Side-chain replacements in an antibody Fv directed at Onchocerca volvulus glutathione S-transferase 1

The site on the N-terminal domain of Onchocerca volvulus glutathione S-transferase 1 posed a mixed chemical problem. Acidic side chains and an arginine lay beside a patch of tyrosine, leucine and methionine, so a binder had to cover nonpolar surface while leaving the nearby charges paired or solvated.

Target sequence: EKYTLTYFNGRGRAEVIRLLFALANVSYEDNRITRDEWKYLKPRTPFGHVPMLNVSGNVLGESHAIELLLGGRFGLLG

Starting Fv: VH: QITLKESGPTLVKPTQTLTLTCTVSGFPSSKNIINWIRQPPGKALEWLGVIFTVGIKDYNAAFMSRLTITKDNSKNQVVLTMNNMDPVDTATYYCARLVFKDGIPILLYWGQGTLVTVSS VL: DIQMTQSPSSLSASVGDRVTITCKASQDVGTELAWYQQKPGKAPKLLIYDASKLQTGVPDRFSGSGYGTDFTFTISSLQPEDIATYFCQQDGGRRWTFGQGTKLEIK

All structures and outcomes were computed, and none was backed by experiment. Numbering runs sequentially along each chain and follows no antibody scheme. Binder residues are marked VH or VL, and each design was compared with the baseline, the best design up to that point.

The first design carried VH F52->Q/T53->N/F100->N. In CDR-H2, VH F52 had rested on target Y40, L41 and R44, and VH T53 had hydrogen-bonded to target N31 and E37. In CDR-H3, VH F100 had covered target D36, E37 and Y40. For predicted binding, the combination was strongly detrimental. No reliable pose emerged, possibly because two small amides could not replace the rings that covered the target helix.

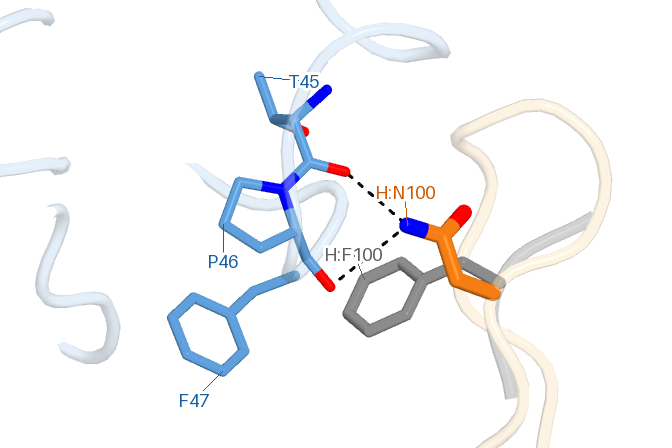
VH F100->N near target T45, P46 and F47, with the old binder laid onto the new pose (old side chain gray, new orange, target residues blue). Only one of the repeated predictions is pictured each time, with dashes for its possible hydrogen bonds; only those that persist from model to model count as bonds in the text.

VH F100->K/G103->N/P105->I altered CDR-H3, removing the same ring, a glycine that grazed target D36 and a proline lying against target Y40. The prediction was a large regression from the baseline. The complex could not be modelled with confidence. Lysine might have complemented the target's acids, but lost ring contacts or an altered loop shape may have mattered more.

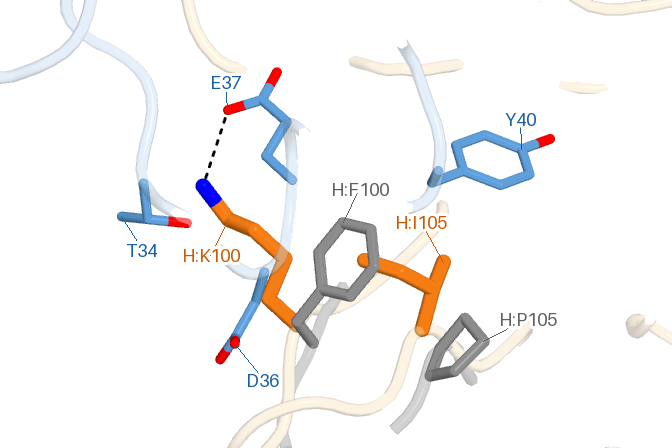
VH F100->K/P105->I with target T34, D36, E37 and Y40.

Next came VH S30->T/F52->A with VL R94->K. Besides removing the CDR-H2 ring, this replaced a serine hydrogen-bonded to target E29 and an arginine pressed against the like-charged target R44. Predicted binding resembled that of the baseline. The pose shifted, VH A52 only brushed target L41, and VL K94 kept just the backbone hydrogen bond to target R44. A new salt bridge from VH K31 to target E37 may have offset the losses, which included the hydrogen bonds of VH T53.

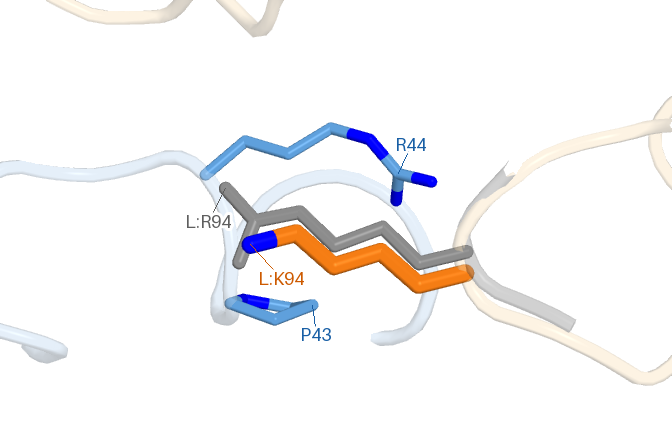
VL R94->K with target P43 and R44.

VH S30->N/F52->Y/G103->Y with VL E32->T changed the partner of target E29, the ring on target Y40, L41 and R44, and the glycine near target D36. VL E32 had no stable contact. The variant was predicted to be sharply affinity-reducing and gave no dependable pose. Crowding by the tyrosines was one possible cause.

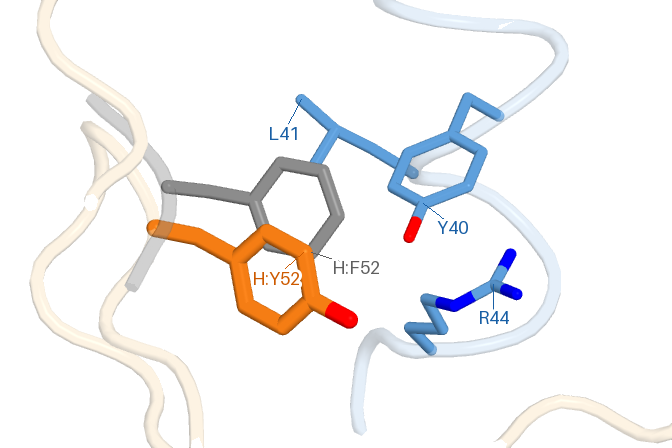
VH F52->Y with target Y40, L41 and R44.

In VH F52->A/K57->T/L98->V/V99->S, only the phenylalanine had touched the target consistently. The set appeared inconsequential for modelled binding. VH A52 again made little contact, and VH K31 again gained bonds to target E37 and the target R32 backbone. The ring at VH 52 thus seemed dispensable despite its broad contact.

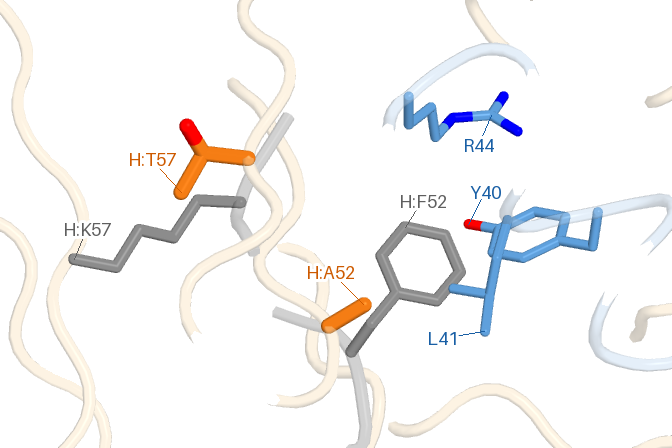
VH F52->A/K57->T with target Y40, L41 and R44.

VH F52->I/V54->L/P105->Q replaced that ring, the proline on target Y40 and a valine seated against target T6, L41 and M52. Under these replacements, predicted affinity went down. VH I52 did not reach target Y40, although VH Q105 did, and VH L54 lay against target M52, N54 and V59. VH T53 lost its hydrogen bonds, but it had also lost them in a neutral design. Extra bulk at VH 54 or loss of the rigid proline was a likelier cause.

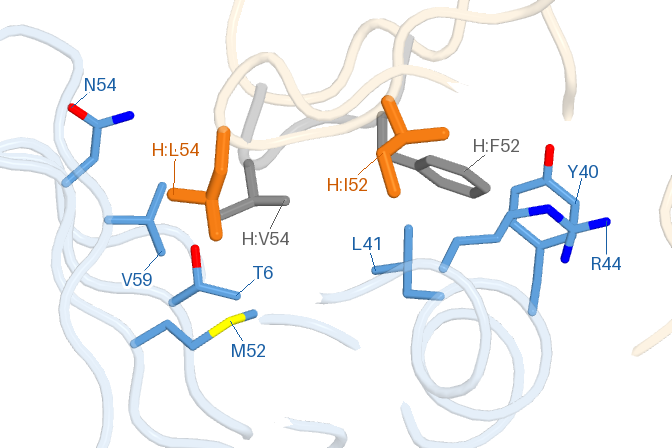
VH F52->I/V54->L with target Y40, L41, R44, M52, N54 and V59.

VH I56->A/D58->Q/P105->I removed an isoleucine lying on target L41, T45 and M52, an aspartate salt-bridged to target R44, and the same proline. For binding to the target, this was computed to be highly detrimental. No trustworthy pose remained, plausibly because nonpolar cover and a charge pair were given up together.

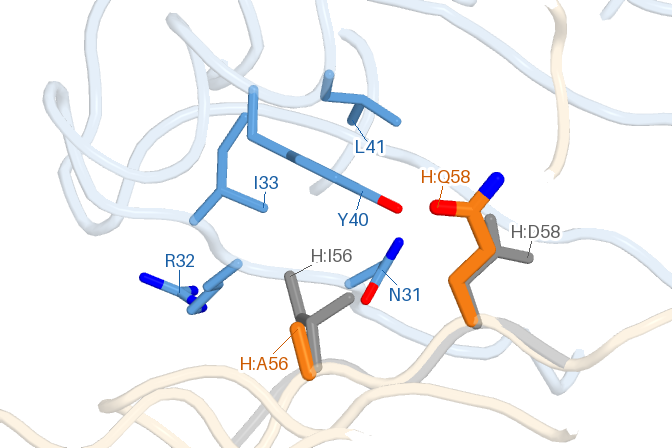
VH I56->A/D58->Q near target N31, R32, I33, Y40 and L41, with the old binder laid onto the new pose.

VH P28->S/V54->G with VL D91->Y replaced a proline without lasting contact, the valine on target T6, L41 and M52, and an aspartate at the edge of target Y40. The design was a predicted improvement and became the baseline. VH G54 and VL Y91 touched the target only lightly, while new hydrogen bonds joined VH K31 to the target R32 backbone and VL E32 to target Y40. VH S30 and I56 gave up some contacts. Glycine may have let CDR-H2 settle differently, although its effect was not isolated.

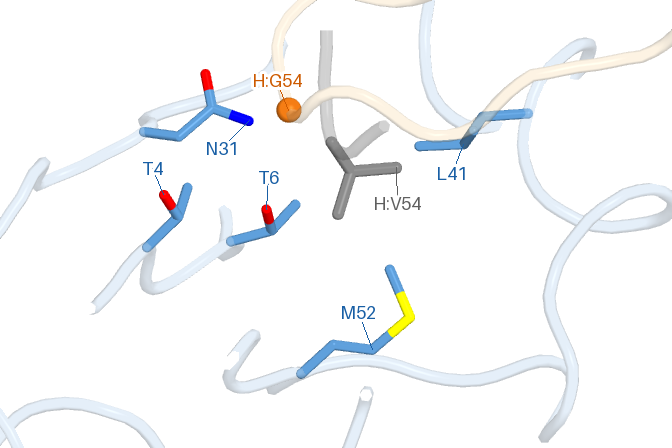
VH V54->G with target T4, T6, N31, L41 and M52.

VH T53->N/L98->V with VL R95->E followed. The threonine had hydrogen-bonded to target N31 and E37, the leucine had no regular partner, and the arginine had skimmed target R44. Predicted binding slightly surpassed that of the baseline, and all three replacements were carried forward. The new side chains made little or no contact, but the VH G54 backbone bonded to target N54, and VH I56 settled on target M52 and V59. Less positive charge near target R44 may also have helped.

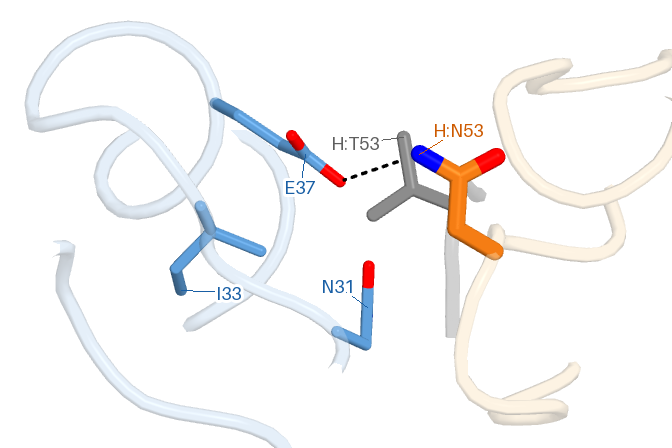
VH T53->N with target N31, I33 and E37.

VH I33->Y/F100->Q/G103->F changed an isoleucine on target E37, the CDR-H3 ring and the glycine beside target D36. The variant was affinity-reducing in the prediction. VH Y33 hydrogen-bonded to target E37, VH Q100 disengaged, and VH F103 took over target D36, E37 and Y40. A ring supplied from another loop position may have been an imperfect substitute.

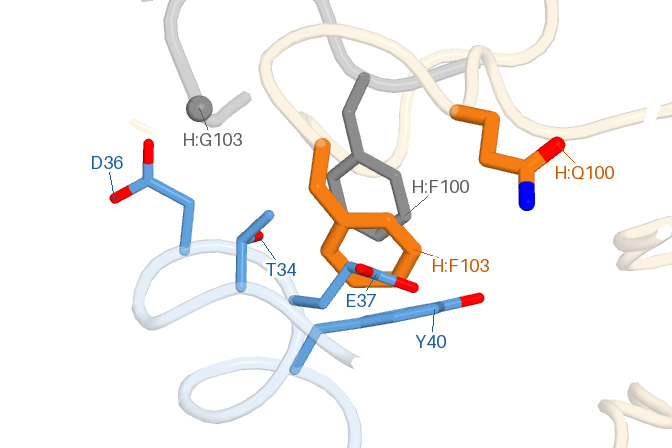
VH F100->Q/G103->F near target T34, D36, E37 and Y40, with the old binder laid onto the new pose.

VH N32->H with VL G30->S/G93->S involved peripheral residues, of which only VL G93 even grazed the target, at R44. The set appeared detrimental to computed binding. The new residues were just as peripheral, and VH I33 and V98 gained contact with target Y40. The contacts did not explain the decline.

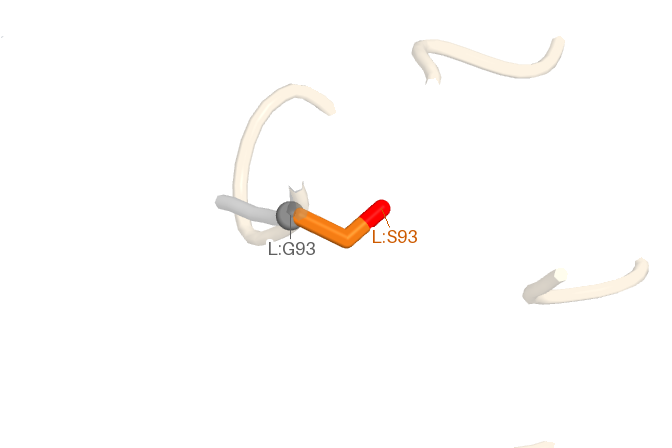
VL G93->S, with no target residue near enough to be drawn.

VH I33->N/F100->Y with VL W96->F replaced the isoleucine on target E37, the CDR-H3 phenylalanine and a tryptophan lightly touching target R44. Expected affinity fell. VH Y100 kept the phenylalanine's partners and VL F96 met target Y40, whereas VH N33 lost contact. The loss at VH 33 or the cost of burying a new hydroxyl could have been responsible.

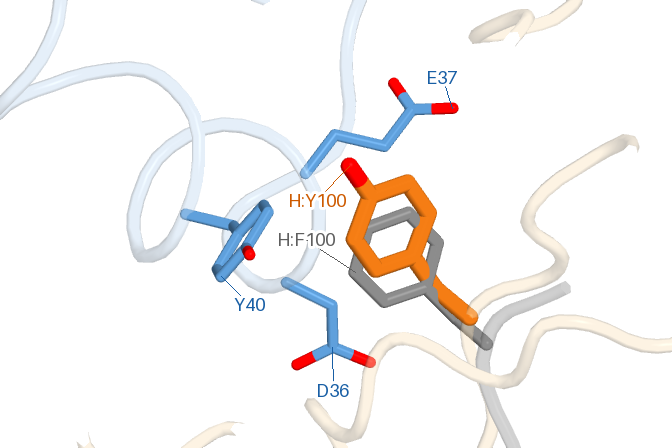
VH F100->Y with target D36, E37 and Y40.

In VH S29->H/S30->T/K57->T/I104->E, the only prior contact was a faint one between the lysine and target R44. For predicted binding, the replacements were neutral, and they were not kept. All four positions stayed marginal. Gains elsewhere, including a salt bridge from VL E32 to target K39, may have balanced contacts lost at target E29, E37 and R44.

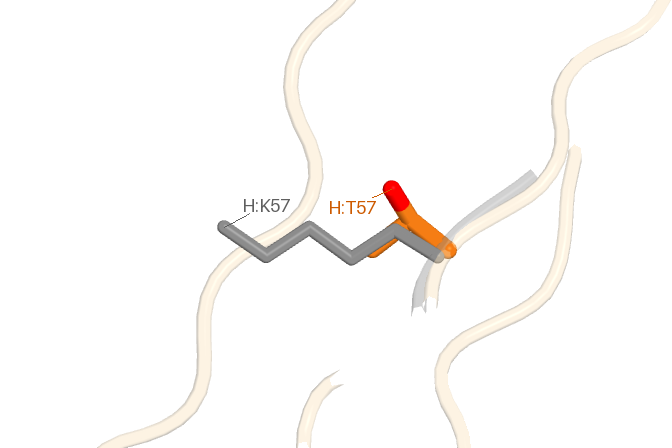
VH K57->T, with no target residue within drawing range.

VH K31->Q/D58->W/V98->I replaced a lysine then only brushing target N31 and R32, the aspartate paired with target R44, and a valine without stable contact. The computed result was a regression from the baseline. VH Q31 engaged target E37 and VH I98 reached target Y40, while VH W58 lay against target R44 without a salt bridge. The added contacts probably did not repay the lost charge pair.

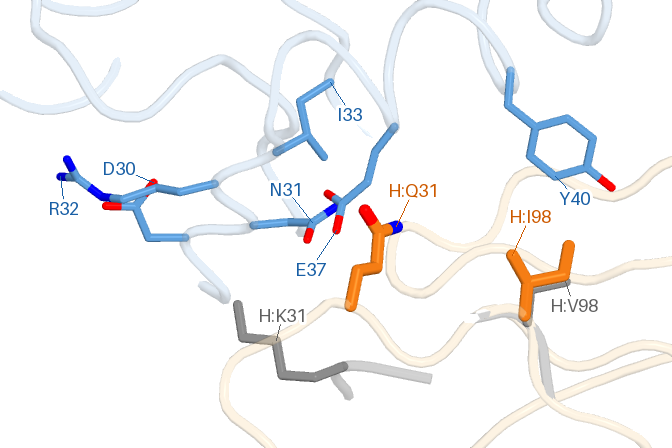
VH K31->Q/V98->I with target N31, R32, E37 and Y40.

VH S30->T/F52->A with VL Q55->N/G92->Y removed the ring on target Y40, L41 and R44, along with three residues lacking persistent contacts. Predicted binding surpassed that of the baseline, and the replacements were kept. VH A52 only grazed target L41, the other three stayed off the target, and VH I33 moved from target E37 to Y40. The smaller side chain may have made room for that move. Because VH F52->A had appeared in two neutral designs, the gain probably depended on the accompanying or previously retained replacements.

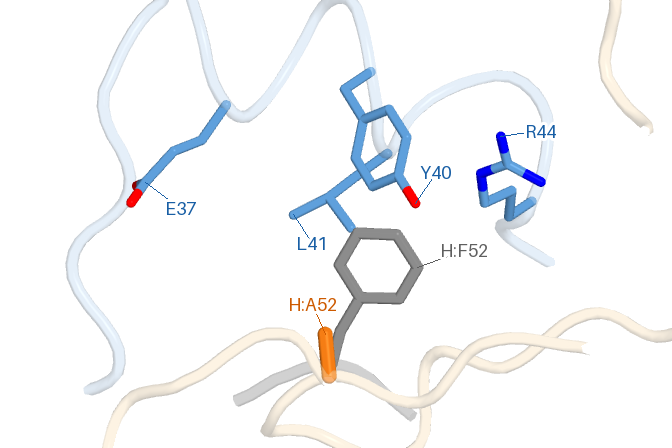
VH F52->A with target E37, Y40, L41 and R44.

This design was the best overall, with predicted binding far better than at the start and an interface modelled with moderate confidence. It carried VH P28->S/S30->T/F52->A/T53->N/V54->G/L98->V and VL Q55->N/D91->Y/G92->Y/R95->E.

Final Fv: VH: QITLKESGPTLVKPTQTLTLTCTVSGFSSTKNIINWIRQPPGKALEWLGVIANGGIKDYNAAFMSRLTITKDNSKNQVVLTMNNMDPVDTATYYCARVVFKDGIPILLYWGQGTLVTVSS VL: DIQMTQSPSSLSASVGDRVTITCKASQDVGTELAWYQQKPGKAPKLLIYDASKLNTGVPDRFSGSGYGTDFTFTISSLQPEDIATYFCQQYYGREWTFGQGTKLEIK

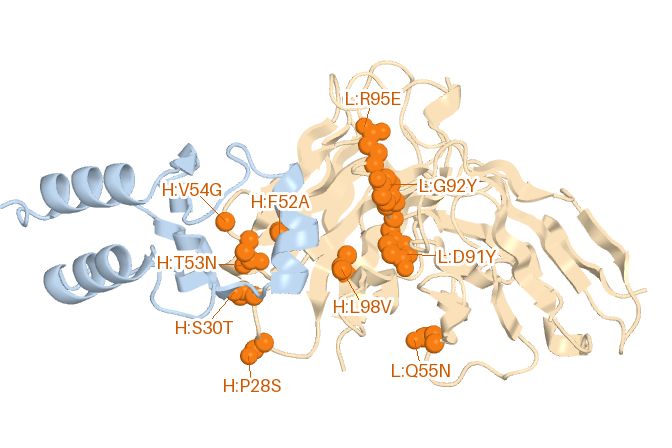
The final complex, with the target pale blue, the binder pale orange and side chains that differ from the start as orange spheres.

The predictions favored nonpolar cover of the target helix and the adjoining patch: phenylalanine at VH 100 over target D36, E37 and Y40, with VH P105, VH I33 and VL W96 around target Y40 and VH I56 on target L41, R44, T45 and M52. Complementary charges flanked this cover, VH D58 pairing with target R44 and VH K31 with target E37. Hydrogen bonds from VH N53 to target E29 and from the VL R94 backbone to target R44 supplemented them. Small residues suited VH 52 and 54 in the final setting, even though they made less contact. Every design that replaced VH I33, I56, D58, F100 or P105 fared worse. No replacement was tested alone, but the predictions favored keeping those residues and avoiding the exchange of their nonpolar surface or salt bridge for contacts elsewhere.